# Fitting a minibinder to the surface of SecA

How does a small helical protein grip a surface that mixes greasy, flexible side chains with charged ones? Burying hydrocarbon is favorable, but any polar group that loses its water needs a new partner. That is the problem posed by this site on the preprotein translocase subunit SecA from Bacteroidota, whose sequence here may represent a single domain. All structures and binding effects below come from computation, not measurement.

Target sequence: MFGLFGKKEKSLKVIDNVWITEQAKFAACVAHKKNNAKVIFVAWFEETKNKLHDFFLENGIEDQIYLADRLSIPQQDSELIFVEHHPLRAEEERKATEFGVSEITVFSSISEPLFKLFGGDRIAEMMQKMGMREDEIIQHDMISKSIKNAQEKIASKSIINGSGRSQGDWLLNVGLNKESF

Starting minibinder, 70 residues: NEVRERLRRLFSEYEEAVEAGNYEEVERISDKIEEILDDEDIDPEVFSVGSAVYARLVQRYEKVVEEEQQ

Co-folded model of the target and the binder:
């Protein structure tokens, strides 16, 4: 019963890997690409795509970074990695459905606006005090739950679907800041 | 706020219990932290910061346990 019902559910599993800084996240993308040539990196926002692409070029990688809205059909044996969260979980669910996947991997950094809305600067401070190196990853159900909760809070206060060249611009354009929550 | 302060104390106690090798105490403190974080009325920022710190504490604890098993 559940197996048949579960196949038809729009249930998205998200595997989160979180770094302290954007540079550490981008370095991990480079390392991952060198270990798996079939990986495809996907950004929600053009600024993120351009930044990572520039970082790839600086590290001798010419491969493209794709925008989620312009990537229609991934090759079946390609690994997909999103290099940021969208502020709305529903947009991630919609894109996962379009790709025909029930699980996505997302690389994030504490420095991203999504985190800063909910104490990201304090999180980064605490991680450094605990001796976390920049090349270390936070991967745990609780941080995934906190990201999902952040997206749900944003959805509850967002009247319109936003737009922007970056995650920060998206949040600004829908009128959200730390005081909104 | 009272929740933020209680979490700070529990995080410190968690670290002390790990350093002392008192793994039964680590599990007891974990239960208390998770109970606080499961409160539906928790301040969103307190939840986010607390969940991230807790995730890191657990990650470090798991490494300690893994190294002892060799």
């Amino acid at each position: 019963m559940f197996g048949l019902f579960g196949k038809k559910e729009k249930s998205l599993k998200v595997i989160d890997n979180v770094w302290i800084t954007e540079q550490a996240k981008f370095a991990a993308c480079v390392a991952h690409k060198k270990n798996n040539a079939k990986v495809i990196f996907v950004a929600w926002f053009e600024e993120t795509k351009n930044k990572l692409h520039d970082f790839f070029l600086e590290n001798g990688i010419e491969d493209q970074i794709y925008l989620a809205d312009r990537l229609s059909i991934p090759q079946q044996d390609s690994e997909l990695i999103f290099v940021e969260h969208h502020p709305l979980r529903a947009e991630e669910e919609r894109k996962a459905t379009e790709f025909g996947v029930s699980e996505i991997t997302v690389f994030s950094s504490i420095s991203e606006p999504l985190f800063k809305l909910f104490g990201g600067d304090r999180i980064a401070e605490m991680m450094q005090k605990m001796g976390m190196r920049e090349d270390e990853i936070i991967q745990h159900d609780m941080i995934s739950k906190s990201i999902k909760n952040a997206q749900e809070k944003i959805a509850s206060k967002s009247i319109i679907n936003g737009s922007g060249r970056s995650q920060g611009d998206w949040l600004l354009n829908v009128g959200l800041n730390k005081e909104s929550f | 706020n009272e929740v933020r302060e209680r979490l700070r104390r529990l995080f410190s106690e968690y670290e002390e219990a790990v350093e002392a090798g008192n793994y039964e105490e680590v599990e007891r403190i974990s239960d208390k932290i998770e109970e606080i974080l499961d409160d539906e009325d928790i301040d969103p920022e307190v939840f986010s910061v607390g969940s991230a710190v807790y995730a890191r504490l657990v990650q470090r604890y798991e490494k300690v346990v893994e190294e002892e098993q060799q």

Substitutions are always in the binder. Each mutant is compared with the parent sequence, meaning the best design up to that point, and its substitutions are carried forward only if predicted binding improves.

## Helix 3 and the target face beneath it

Binder Val53 rests against target Met126 and Met130, and binder Val58 against target His140. Would a mutant with p.Val53Asp and p.Val58Asn be preferred over the parent sequence?

No, the parent is predicted to bind far better. The mutant has no reliable modelled placement, so its contacts are unknown. Burying a carboxylate among methionines is probably costly, although either substitution could contribute.

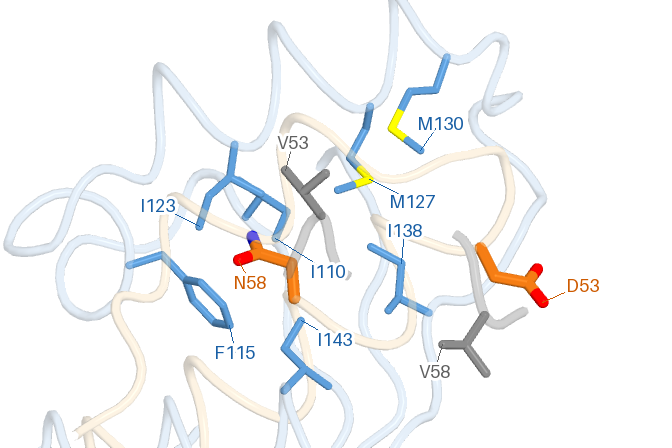
The p.Val53Asp and p.Val58Asn mutant is laid onto the parent's pose, with old side chains gray, new ones orange and target residues, including Ile123, Met127 and Met130, blue. Throughout, dashed lines are the polar contacts of just the one model drawn; only those that persist from model to model count as bonds in the text.

Binder Arg56 lies across target Met127, Met130 and Met132 and forms a salt bridge with Glu136, while binder Gln59 hydrogen-bonds to the target backbone at Ile137. Would ordering p.Arg56Glu with p.Gln59Glu give a better binder?

No, a far worse one is expected. No dependable complex emerges. Plausibly, the added negative charge turns attraction to target Glu136 into repulsion.

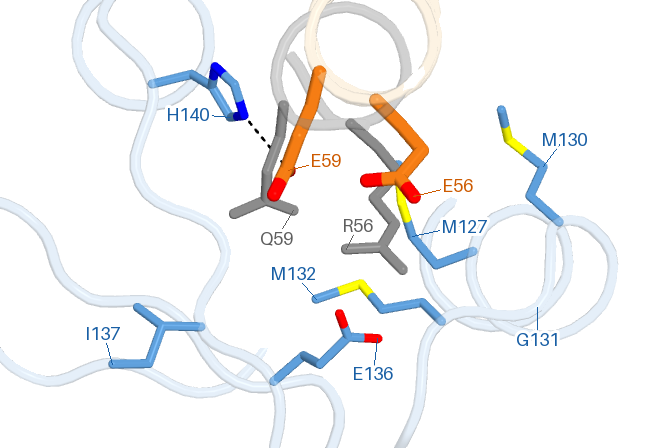
Substitutions p.Arg56Glu and p.Gln59Glu appear with target Met130, Glu136 and Ile137.

Binder Glu45 touches target Phe118 and Gly119, and binder Ser48 both touches Phe118 and hydrogen-bonds to its backbone. What do p.Glu45Asp and p.Ser48Ala do to binding?

They greatly impair predicted binding. Ala48 still meets the target ring but has no hydroxyl for the hydrogen bond, the shorter Asp45 only grazes it, and binder Pro44 loses contact with it. Together these changes suggest a loosened hold around target Phe118.

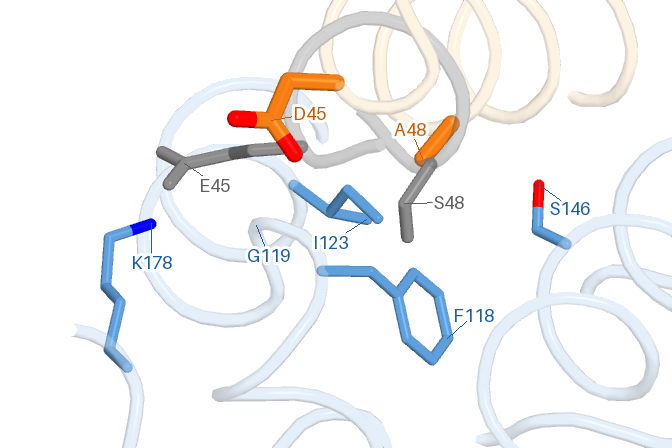
Substitutions p.Glu45Asp and p.Ser48Ala appear with target Phe118 and Gly119.

Binder Ala55 sits against target His140, and binder Lys63 pairs with target Glu136. Would p.Ala55Val with p.Lys63Thr be preferred for engaging SecA?

No; neither mutant nor parent is predicted to bind better. Val55 reaches target Ile143 as well as His140, while Thr63 has no lasting contact. Either the lysine's salt bridge is worth little or gains elsewhere offset its loss.

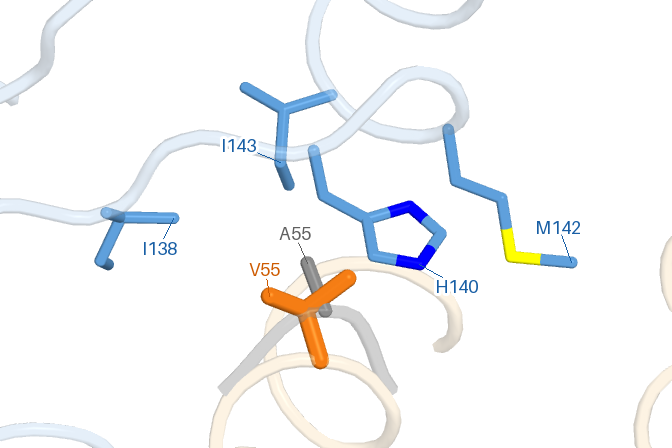
Substitution p.Ala55Val appears with target His140 and Ile143.

Binder Ser51 contacts target Met142, while binder Val53 meets target Met126 and Met130. Would ordering p.Ser51Leu with p.Val53Gly improve on the parent sequence?

No, the computed binding is far worse. Leu51 touches target Met142 and Ile143, but Gly53 scarcely reaches target Met130, and the binder shifts. Glycine removes packing surface and tends to destabilize helices, though the bulkier leucine might also force the movement.

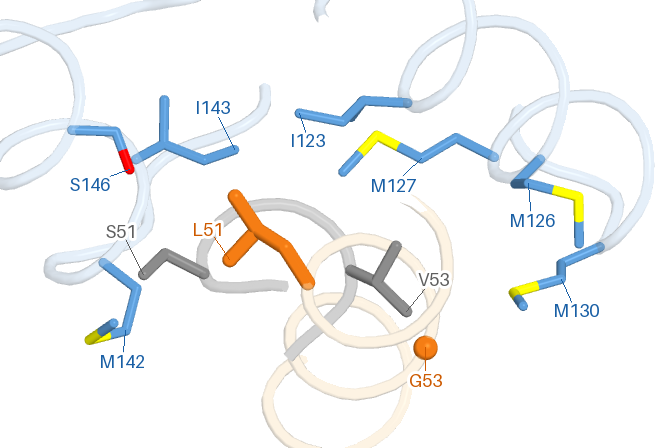
Substitutions p.Ser51Leu and p.Val53Gly appear with target Met126, Met130, Met142 and Ile143.

## Around target Met130 and Met142

Binder Arg8 lies near the similarly charged target Arg122, and binder Leu57 leans on target Met130. How do p.Arg8Lys and p.Leu57Phe affect binding?

They leave predicted binding about the same. Lys8 remains near target Arg122, and Phe57 touches target Met130, which binder Val53 no longer reaches. Each substitution preserves the chemical character of its position, which may explain the tie.

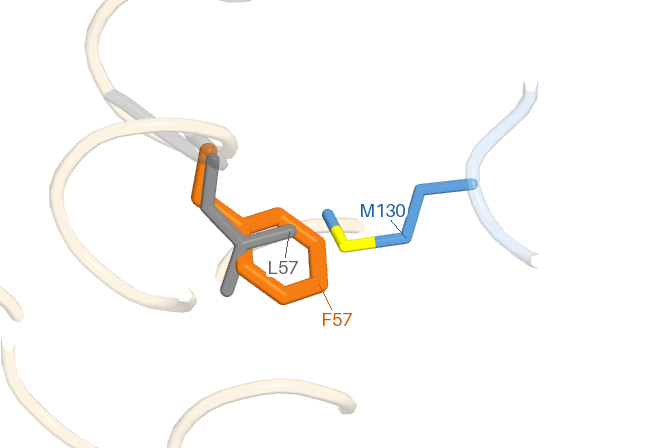
Substitution p.Leu57Phe appears with target Met130.

Binder Leu37 touches target Met142, and binder Arg56 spans the target's methionine cluster to reach Glu136. Would p.Leu37Trp with p.Arg56Ile be preferred over the parent sequence?

No, the parent's modelled binding is far stronger. Trp37 retains target Met142, and Ile56 keeps the methionines and adds target Ile138, but the salt bridge disappears. Extra hydrophobic contact may be a poor replacement for that pairing, or the tryptophan may carry its own cost.

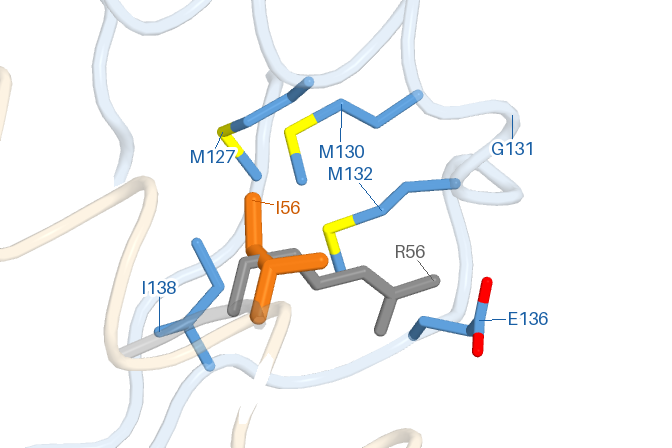
Substitution p.Arg56Ile appears with target Met127, Met130, Met132, Glu136 and Ile138.

Binder Ala55 presents a methyl group to target His140, and binder Lys63 a positive charge to target Glu136. Would ordering p.Ala55Arg with p.Lys63Asn yield a better binder?

No, the prediction is a much worse binder, with no trustworthy bound arrangement. Losing Lys63 is tolerated alongside Val55, so suspicion falls on Arg55, which is probably too large or too charged for this spot.

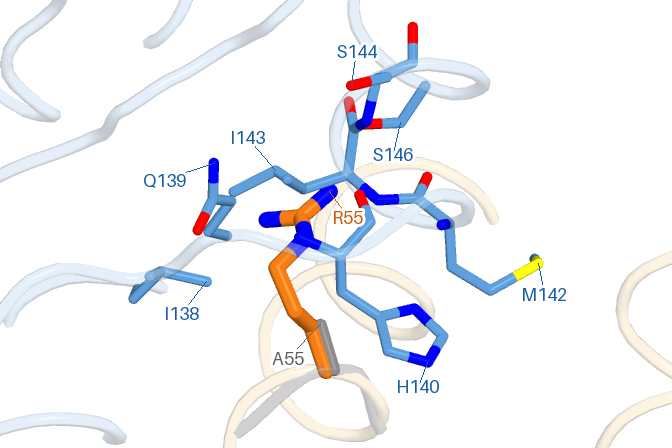
Substitution p.Ala55Arg is laid onto the parent's pose, with target Ile138, His140 and Ile143.

Binder Arg56 and Lys63 both pair with target Glu136, and the arginine also covers the neighboring methionines. What do p.Arg56Thr and p.Lys63Gly do to binding?

They impair computed binding. Thr56 keeps target Met127 and Met130 but misses Met132 and Glu136, and Gly63 finds no stable partner. A new hydrogen bond from binder Gln59 to the backbone of target Gln139 apparently cannot repay the lost reach and charge.

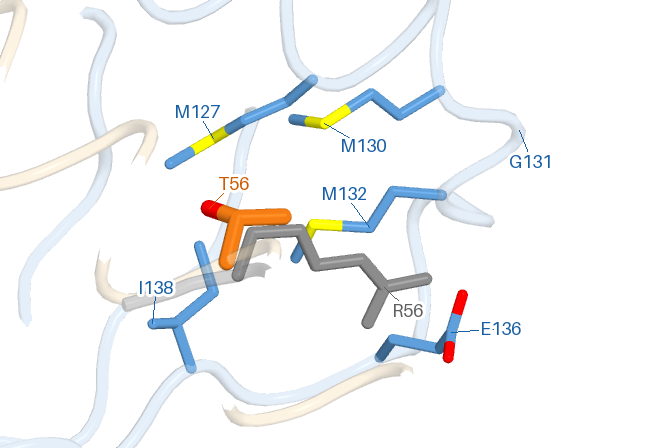
Substitution p.Arg56Thr appears with target Met127, Met130, Met132 and Glu136.

Binder Tyr54 lies against target Met142, while binder Arg56 engages the methionine cluster and target Glu136. Would p.Tyr54Ser with p.Arg56Lys be the preferred design?

No, the parent is expected to bind far better, and the mutant cannot be placed with confidence. Keeping a positive charge is insufficient in this pair. The missing aromatic ring, the missing guanidinium group or both may be responsible.

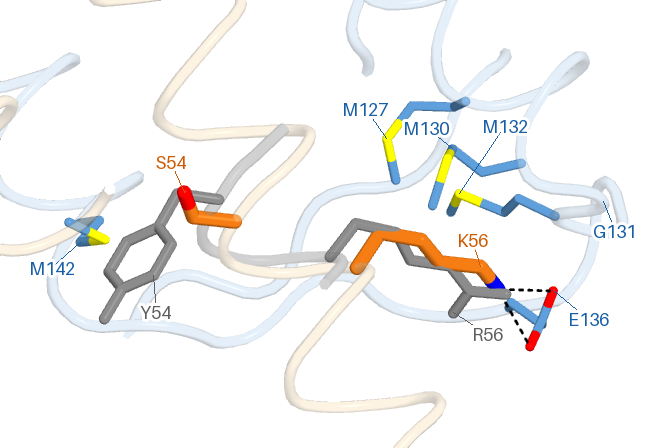
Substitutions p.Tyr54Ser and p.Arg56Lys appear with target Met130, Glu136 and Met142.

Binder Val53 contacts target Met126 and Met130, and its neighbor Tyr54 contacts target Met142. Would ordering p.Val53Gln with p.Tyr54Ile give a stronger binder?

No, a far weaker one is predicted. Gln53 retains only target Met126, while Ile54 still meets target Met142. A polar amide probably suits the methionines poorly, and a branched side chain may not replace a flat ring.

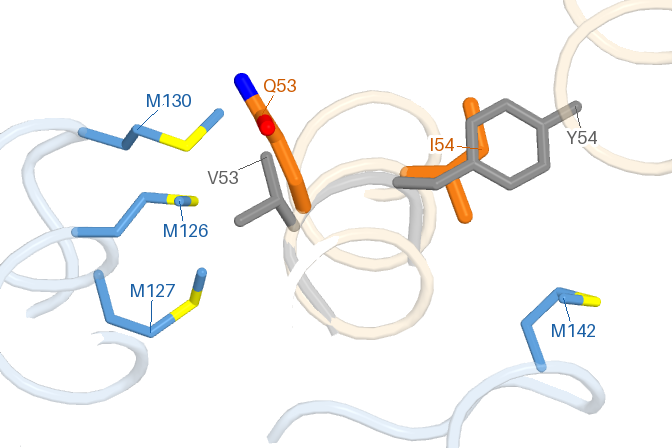
Substitutions p.Val53Gln and p.Tyr54Ile appear with target Met126, Met130 and Met142.

## The flanking helices and the interface rim

Binder Glu15, on helix 1, just brushes target Met130, and binder Pro44, early in helix 3, touches target Phe118. What effect do p.Glu15Met and p.Pro44Met have on binding?

Modelled binding is essentially unchanged. Met15 makes no persistent contact, whereas Met44 reaches target Phe118, Asn149 and Ala150. The added contacts bring no clear benefit, so they do not explain the result.

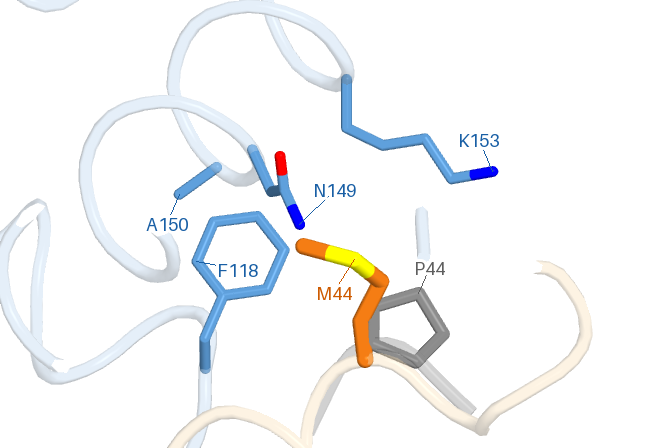
Substitution p.Pro44Met appears with target Phe118, Asn149 and Ala150.

Binder Asp38, on helix 2, forms a salt bridge with target Lys145, as binder Arg56 does with target Glu136 beside the methionines. Would p.Asp38Glu with p.Arg56Asn be preferred over the parent sequence?

No, the parent is predicted to bind better. Glu38 only skims target Met142 and Lys145, and Asn56 keeps just target Met127 and Met130. The lost salt bridges are a likely cause, but their contributions cannot be separated.

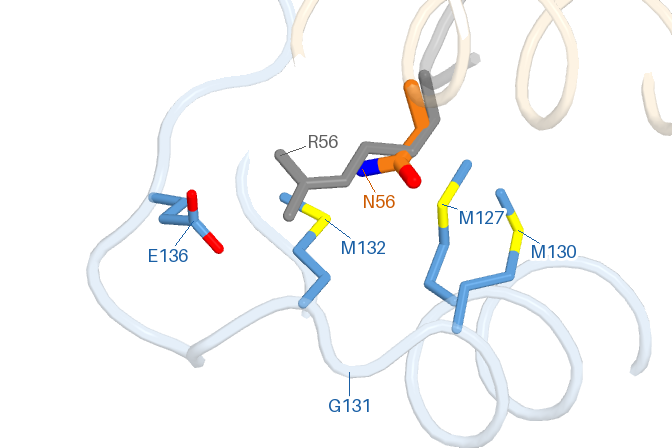
Substitution p.Arg56Asn appears with target Met127, Met130 and Glu136.

On binder helix 1, Arg8 sits close to target Arg122 and Glu15 grazes target Met130. Would ordering p.Arg8Lys with p.Glu15Ser give a better binder?

Yes, a better binder is predicted, and both substitutions enter the parent sequence. Neither new residue contacts SecA steadily. Elsewhere, binder Glu34 gains target Met142 as binder Tyr54 loses it, binder Ala55 reaches target Ile143, and binder Arg56 hydrogen-bonds to the backbone of target Met130. Reduced repulsion from target Arg122 may help, but Lys8 stays near that charge when paired with Phe57, so lysine alone cannot be credited.

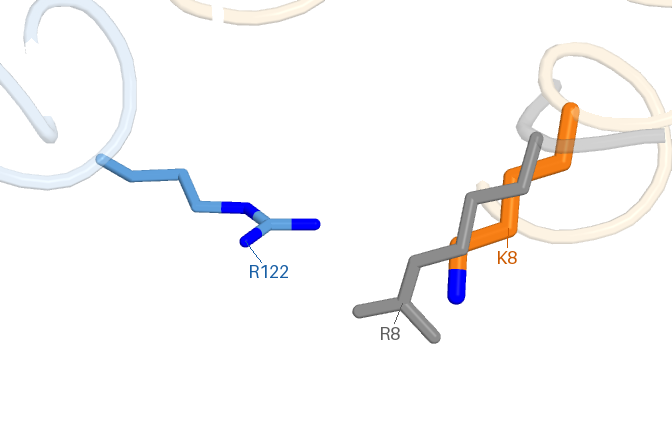
Substitution p.Arg8Lys appears with target Arg122.

## The middle of helix 3

In this parent, binder Tyr54 rests on target His140, and binder Gln59 still hydrogen-bonds to the backbone of target Ile137. What do p.Tyr54Asp and p.Gln59Met do to binding?

They severely impair predicted binding, leaving no credible model of the complex. Methionine's side chain cannot reproduce the amide's hydrogen bond, and aspartate replaces a broad ring with a small charged group. Either change could account for the decline.

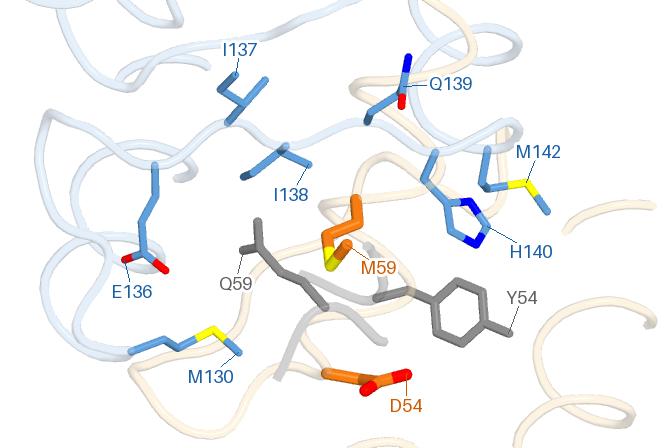
Substitutions p.Tyr54Asp and p.Gln59Met are laid onto the parent's pose, with target Ile137, His140 and Met142.

Binder Ser48 touches target Phe118 and hydrogen-bonds to its backbone, while binder Ala52 touches target Ile123. Would p.Ser48Met with p.Ala52Phe be preferred for engaging SecA?

Yes, this mutant is computed to bind better and becomes the parent sequence. Met48 gives up the hydrogen bond but nestles among target Phe115, Phe118, Ile123, Ser146 and Ile147. Phe52 reaches target Val18, Ile110, Phe115, Ile123, Met127, Ile138 and Ile143. Binder Ser51 also gains a hydrogen bond to target Ser146. The larger side chains seem to fill hydrophobic space that serine and alanine leave vacant, though the credit belongs to the pair.

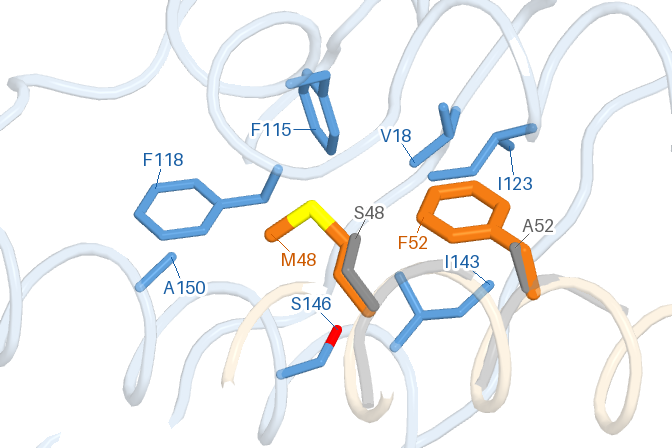
Substitutions p.Ser48Met and p.Ala52Phe appear with target Val18, Phe115, Phe118, Ile123 and Ile143.

Binder Met48 now occupies that hydrophobic space. Binder Arg56 touches the target's methionine cluster and Ile138, pairs with Glu136, and hydrogen-bonds to the target backbone at Met130 and Gly131. Would ordering p.Met48Glu with p.Arg56His give a better binder?

No, a far worse binder is expected. Glu48 retains only target Phe118 and Ile123. His56 keeps the methionines but loses the salt bridge and backbone bonds. A charge in greasy surroundings and the loss of arginine's polar contacts are both plausible causes, and neither substitution is kept.

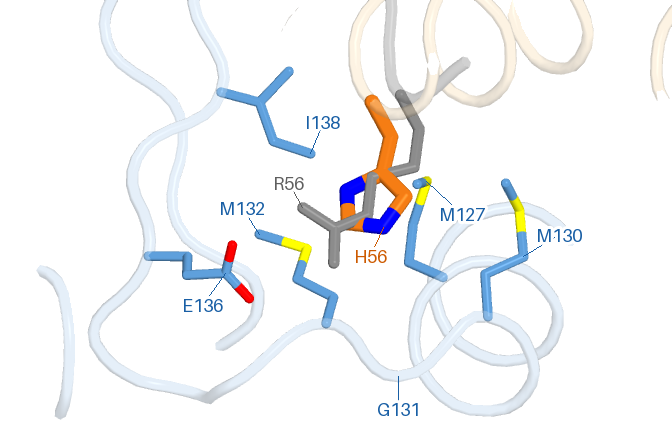
Substitution p.Arg56His appears with target Met130, Gly131, Met132 and Glu136.

## The whole interface

The best design carries p.Arg8Lys, p.Glu15Ser, p.Ser48Met and p.Ala52Phe. It is predicted to bind far better than the starting minibinder, and its interface is modelled with confidence.

Final sequence: NEVRERLKRLFSEYSEAVEAGNYEEVERISDKIEEILDDEDIDPEVFMVGSFVYARLVQRYEKVVEEEQQ

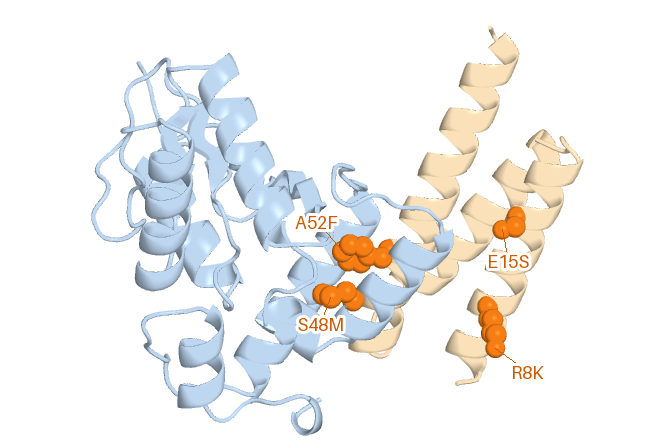
The final complex shows the target in pale blue and the binder in pale orange, with side chains that differ from the start as orange spheres.

What does this target want from a binder? The predictions favor a helix with large hydrophobic side chains at binder positions 48 and 52, here methionine and phenylalanine, directed toward target Phe115 and Ile123. Beside them, they favor a nonpolar Val53, an aromatic Tyr54 and a small residue at position 55.

They also favor keeping the polar contacts around this core. Binder Arg56 offers hydrocarbon to the target's methionines and a guanidinium group to its backbone and Glu136, and every mutant replacing it has weaker predicted binding. Binder Gln59 supplies an amide to the backbone of target Ile137, while binder Asp38 and Glu45 complement target Lys145 and Arg122. Binder positions 44, 57 and 63 appear more tolerant.

The predictions argue against acidic residues at binder positions 48, 53 and 54, glycine or glutamine at 53, arginine at 55, and any shortening of Arg56. Because every mutant combines substitutions, these preferences for individual positions remain inferences.